# Mutating a minibinder against a fungal thiamine-binding protein domain

The target is a thiamine-binding protein domain-containing protein from Rhizoclosmatium globosum.

Target sequence: MLTVADFTLSPMGVGPSVSSYIALVKQVLDTQCPLLKVEYTMHSNGTNLTGEWDAVLEVVKQCRDVVHVQGGVARVGCSVSMWTSE

Starting binder: QQKYFVSFDAFFDALRKLKVKNAYFELDIESRRNPDAEDEDEYEDSIYLNFEAEGGSDEDVMEQFEELVEEAKKNQ

Computed backbone of the complex, before any changes:
């Protein structure tokens, strides 16, 4: 089913700058979205995704993971809004 | 609003299996990298789910989702 999502990652605690986290997430989006057939748009308040349900969820998961693993951030707030169609 | 103490991976595995059309989901997740793997349930994230579906039975969907979450937790 087609899914439109918008998500925001909020790293907490001491770590790289916000620009550093955004670059890590963008690298995941640039690499994974074409493979998963997801369209993305990064904007000032988060990232918009459009694709199949499973693919959209996988992209969100990988973006959160990269902030923890490569970003070295222990705590990350993650807000996701998703709308599904028929 | 429902609150879950479950790993992000297990929660998203359950969510992948819950294919609800014409629905709105809102997740607020506090994701924590495990600072101490020896503590009980330190692998679990705090996940708040708001769920709204149009034209469907929200109760039936939530019952199905709760079963999927419990199944996913067994596979952690």
């Amino acid at each position: 089913m087609l899914t439109v999502a918008d998500f925001t990652l909020s790293p907490m605690g001491v770590g790289p700058s916000v620009s550093s986290y955004i670059a890590l997430v963008k690298q995941v989006l640039d690499t994974q979205c074409p493979l998963l057939k997801v369209e993305y748009t990064m904007h000032s308040n988060g990232t918009n995704l459009t694709g199949e349900w499973d693919a959209v969820l996988e992209v969100v998961k990988q973006c959160r993971d990269v902030v923890h693993v490569q970003g070295g951030v222990a705590r990350v707030g993650c807000s996701v809004s998703m709308w599904t169609s028929e | 609003q429902q609150k879950y103490f479950v790993s992000f991976d297990a929660f998203f595995d359950a969510l992948r299996k819950l294919k609800v059309k014409n629905a709105y989901f809102e997740l607020d997740i506090e994701s924590r990298r495990n600072p101490d793997a020896e503590d009980e349930d330190e692998y679990e994230d705090s996940i708040y789910l708001n769920f709204e579906a149009e034209g469907g039975s929200d109760e039936d969907v939530m019952e199905q989702f709760e079963e999927l979450v419990e199944e996913a937790k067994k596979n952690q």

None of these binders has been made or assayed, so every structure and binding effect is a prediction.

## Mutant 1

What happens when the binder changes R to L at position 16, in its first helix, and L to Y at position 27, in its second strand?

Predicted affinity falls, so the starting design remains the parent. L16 rests against target D54 and L57, but lacks arginine's salt bridge to E58 and backbone hydrogen bond to W53. Y27 touches target V80 and M82 just as leucine does. Lost charge pairing is a plausible cause, though either mutation could be responsible.

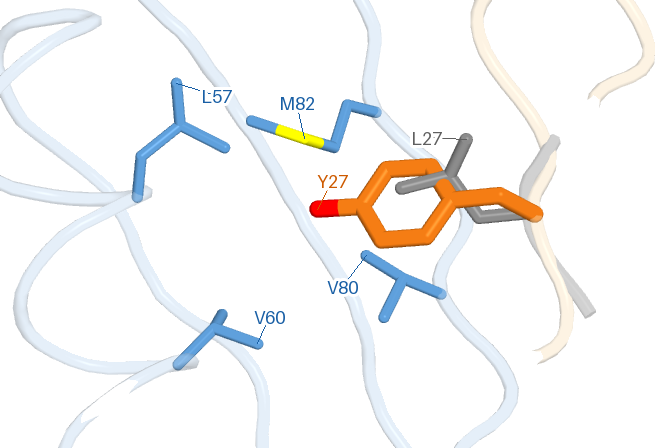
L to Y at position 27, with the old side chain gray, the new one orange, and target L57, V60, V80 and M82 blue. Only one of the repeated predictions is pictured each time, with dashes for its possible hydrogen bonds; the text follows the consensus of the predictions, so the two can differ.

## Mutant 2

How does F to V at position 25, in the binder's second strand, affect binding?

The mutant is predicted to bind worse and is dropped. Phenylalanine lies against both W53 and M82 of the target. Valine keeps the W53 contact and the backbone hydrogen bond to M82, but no longer packs against M82. The shorter side chain probably leaves this hydrophobic site underfilled.

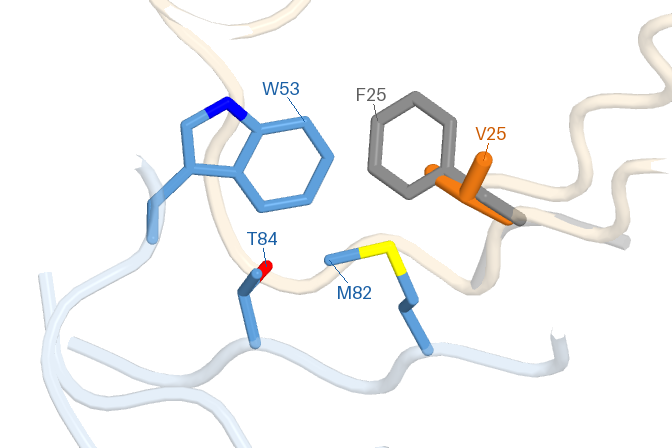
F to V at position 25, with target W53, M82 and T84.

## Mutant 3

What follows from R to E at helix position 16 together with S to W at strand position 31?

The pair is expected to reduce affinity, and the parent stays. E16 puts a negative charge beside target E58, replacing attraction with likely repulsion. W31 leans on target R75, giving up serine's hydrogen bonds to R64 and H68 and its backbone pairing with V76. Binder R33 also loses hold of target H68 and A74, suggesting that the bulky ring unsettles this end of the strand. Both mutations may contribute.

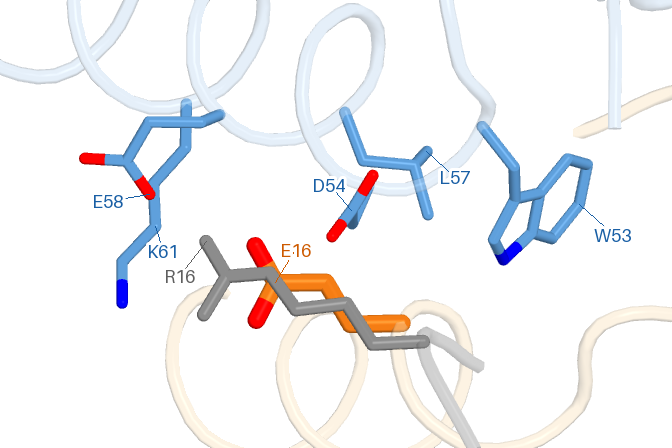
R to E at position 16, with target W53, D54, L57, E58 and K61.

## Mutant 4

How does the binder fare with L to W at strand position 27?

It underperforms in silico, so leucine stays. Tryptophan keeps the same packing on target V80 and M82 and the same backbone bond to V80. Those contacts do not explain the decline, although the large ring may fit the space less comfortably.

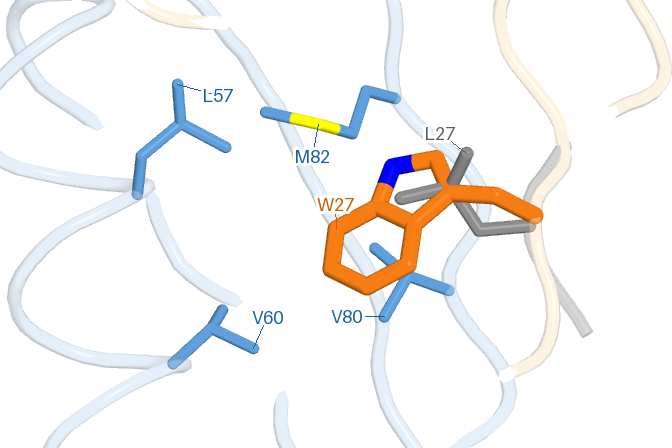
L to W at position 27, with target L57, V60, V80 and M82.

## Mutant 5

What is the effect of F to W at position 25 with E to N at position 26, neighbors in the second strand?

Predicted affinity rises, and this mutant becomes the parent. W25 retains phenylalanine's contacts with target W53 and M82 while offering a broader hydrophobic face. Where E26 only grazes target V80, N26 hydrogen-bonds to S81. Fuller packing, the new bond or both could account for the gain.

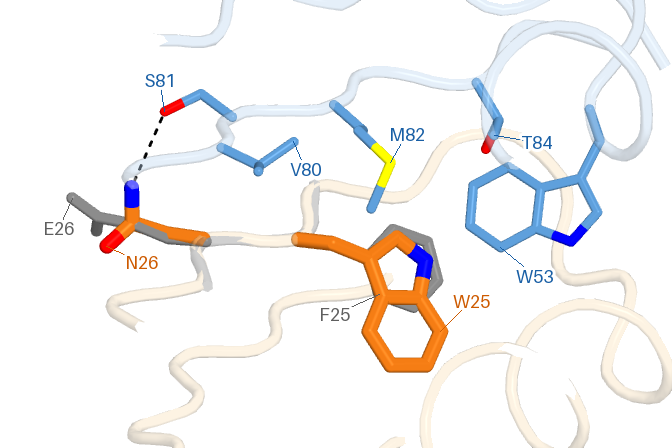
F to W at position 25 and E to N at position 26, with target W53, V80, S81, M82 and T84.

## Mutant 6

What comes of L to Y at position 15 and R to H at position 16, both in the first helix?

The mutant is predicted to bind much worse and is set aside. Y15 touches target M1 and W53, but loses leucine's packing on L57 and its backbone bond to W53. H16 hydrogen-bonds to target D54, in place of arginine's L57 contact and E58 salt bridge. Together they probably seat the helix less well.

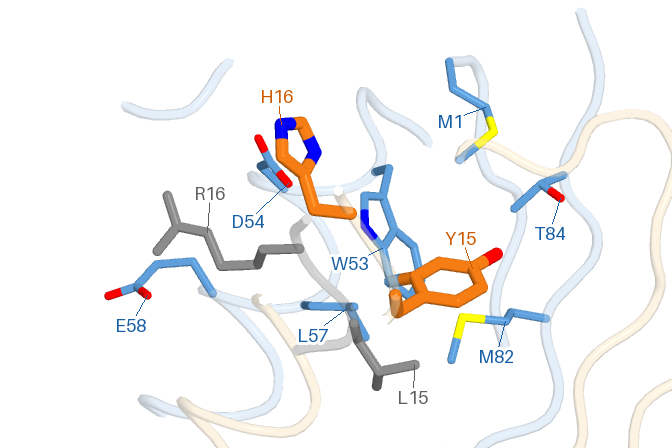
L to Y at position 15 and R to H at position 16, with target residues including W53, D54, L57 and E58.

## Mutant 7

Does F to L at position 12, in the first helix, change the picture?

This mutation is expected to reduce affinity and is not kept. Phenylalanine covers target L57 and V60, whereas leucine touches L57 and K61. The aromatic ring seems to reach hydrophobic surface at V60 that the smaller side chain misses.

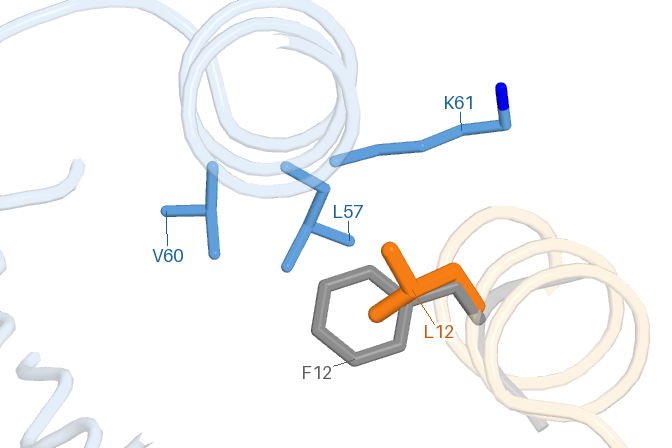
F to L at position 12, with target L57, V60 and K61.

## Mutant 8

And what about F to L at position 8, a turn earlier in that helix?

The mutant outperforms the parent in silico and takes its place. F8 packs against target K61 and R64, while L8 touches only R64. Binder D9 and F12 now pack against K61, although D9 loses its salt bridge to R64. A smaller residue may let the helix settle more snugly, but the contacts give no clear-cut explanation.

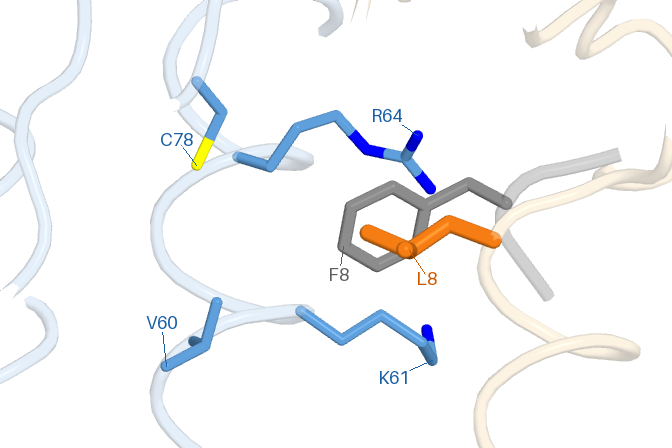
F to L at position 8, with target V60, K61, R64 and C78.

## Mutant 9

How do N to D at position 26 and D to F at position 45, in the second and third strands, play out?

Predicted affinity falls sharply, leaving the parent unchanged. D26 preserves the hydrogen bond to target S81. F45 packs on target R64 but cannot replace aspartate's salt bridge to it, and binder Y43 loses contact with target R64 and D65. This points toward position 45, though the new charge at 26 could also matter.

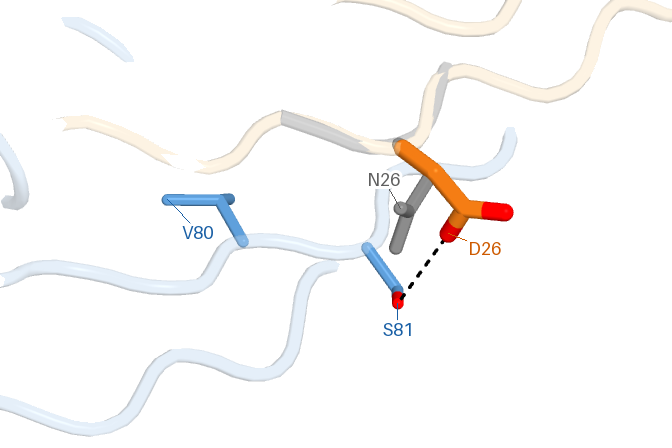
N to D at position 26, with target V80 and S81.

## Mutant 10

What results from E to D at position 30 and R to H at position 33, late in the second strand?

Predicted affinity is about the same, and the parent is retained. D30 still forms a salt bridge with target R75. H33 keeps the packing on target H68 and the backbone bond to A74, losing only arginine's contact with V69. The main interactions survive, which probably explains the tolerance.

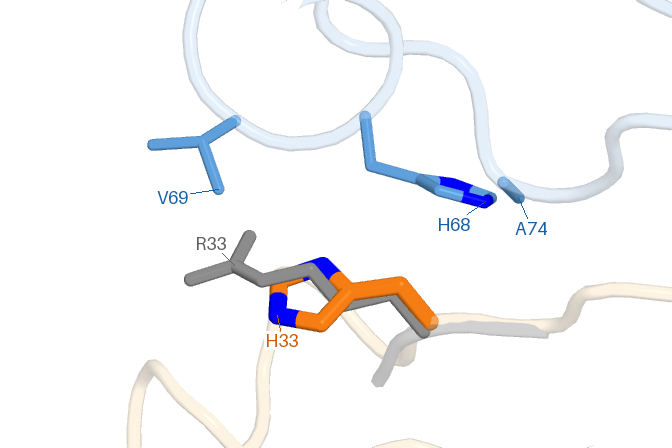
R to H at position 33, with target H68, V69 and A74.

## Mutant 11

What happens with N to Q at position 22 and L to E at position 27, both in the second strand?

The pair is expected to reduce affinity greatly and is discarded. The binder's strand slips along the target: E27 pairs with target C78 instead of V80 and forms a salt bridge with R64. Q22 rests on target W83, without asparagine's backbone bonds to T84. A charge is probably unwelcome in leucine's hydrophobic site and may drive the slip, though the mutations cannot be separated.

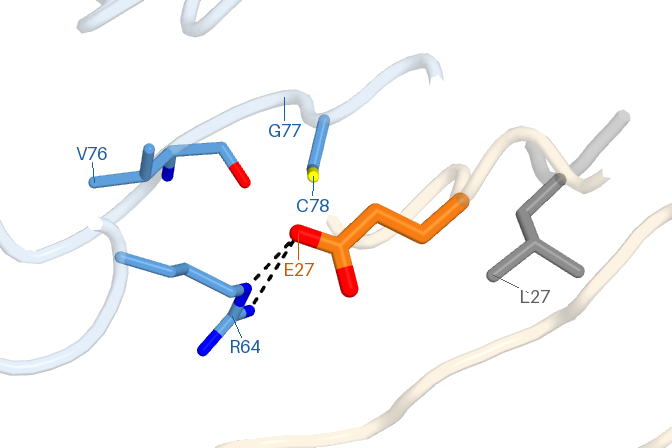
L to E at position 27, with the old binder overlaid on the new pose and target R64, V76, G77 and C78.

## Mutant 12

How does A to M at position 23, early in the second strand, turn out?

The mutant is predicted to bind far worse, so alanine stays. Methionine keeps the backbone bonds to target T84 but adds no packing. Nearby, binder N22 loses a hydrogen bond to T84, and binder K19 loses its salt bridge to target D54. Crowding is possible, but these changes hardly explain so large a drop.

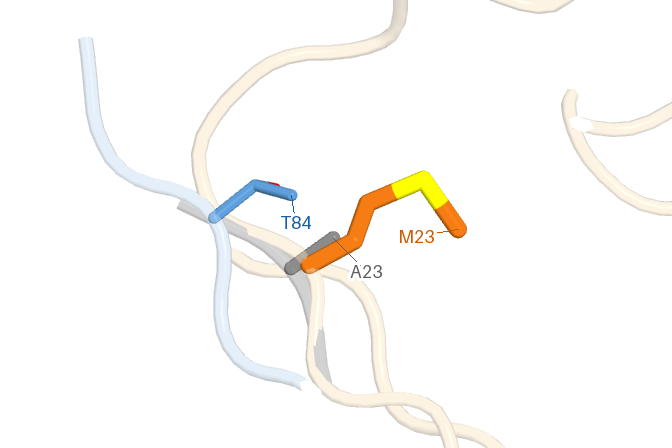
A to M at position 23, with target T84.

## Mutant 13

What do D to M at position 28 and R to E at position 33 do to the binder's second strand?

The mutant underperforms in silico and is not carried forward. M28 packs on target S79, which aspartate only brushes. E33, however, barely reaches target A74, losing arginine's backbone bond there and its packing on H68 and V69. A loosened strand end may outweigh the new contact, though neither mutation is tried alone.

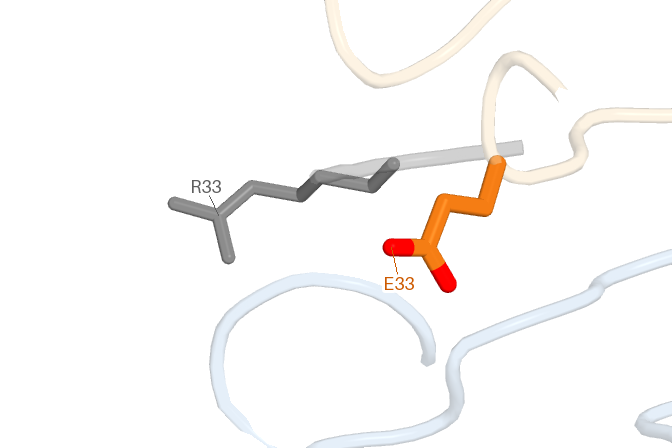
R to E at position 33, with the old binder overlaid on the new pose and no target residue near enough to draw.

## Mutant 14

What is the effect of L to S at strand position 27?

Predicted affinity falls steeply, and the parent stands. Serine keeps the backbone bond to target V80 but loses leucine's packing on V80 and M82. Taken with the tyrosine, tryptophan and glutamate mutants, this suggests that the site suits a medium-sized hydrophobic side chain.

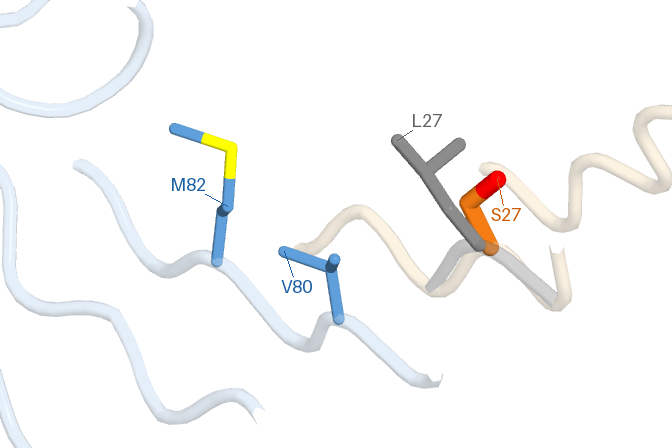
L to S at position 27, with target V80 and M82.

## Mutant 15

Does Y to F at position 24, in the second strand, make a difference?

The mutant is predicted to bind about as well as the parent, which is kept. Removing the hydroxyl costs a hydrogen bond to target S81, but the ring still packs on S81 and now touches W83. The bond may be dispensable, or offset by that packing.

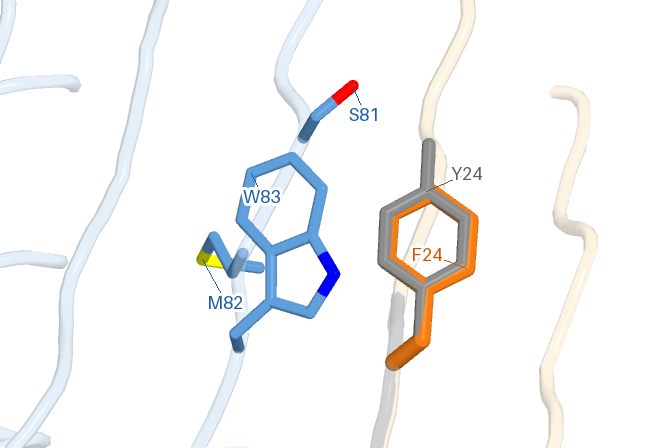
Y to F at position 24, with target S81, M82 and W83.

## Mutant 16

What follows from K to P at position 21, in the loop before the second strand?

Predicted affinity hardly moves, so lysine stays. K21 packs against target E86, while proline only skims M1, T84, S85 and E86. This side chain appears to contribute little to the interface.

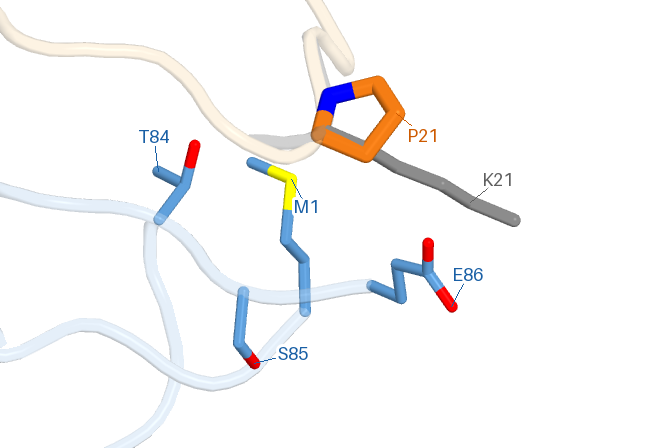
K to P at position 21, with target M1, T84, S85 and E86.

## What the target wants from a binder

The best design is mutant 8, carrying F to L at position 8, F to W at position 25 and E to N at position 26. It is predicted to bind far better than the start, with a confidently modelled interface.

Final binder: QQKYFVSLDAFFDALRKLKVKNAYWNLDIESRRNPDAEDEDEYEDSIYLNFEAEGGSDEDVMEQFEELVEEAKKNQ

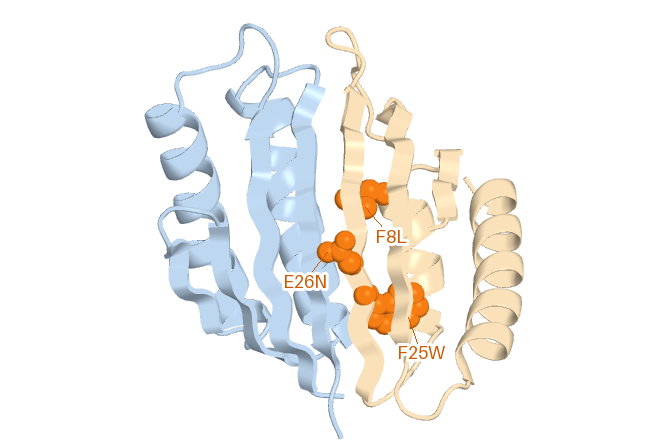
The final complex, with the target pale blue, the binder pale orange and the mutated side chains as orange spheres.

The predictions favor a binder strand paired with the target's backbone from A74 to T84, beside a helix covering target W53, L57 and V60. The binder's hydrophobic contacts call for a large aromatic at 25, phenylalanine at 12 and leucine at 27 and probably 15. Leucine is preferred to phenylalanine at 8, and alanine to methionine at 23.

Around these, the predictions favor binder R16 facing target E58, an acid at 30 facing R75, D45 facing R64, N26 bonding to S81, and S31 bonding to R64 and H68, though this evidence comes from paired mutations. Binder position 21 tolerates proline, 24 phenylalanine and 33 histidine.

The changes to avoid are shrinking binder residues 12 or 25, putting an aromatic or polar residue at 27, adding bulk at 23 and probably 31, and giving up the salt bridges to target E58 and R64 made from positions 16 and 45.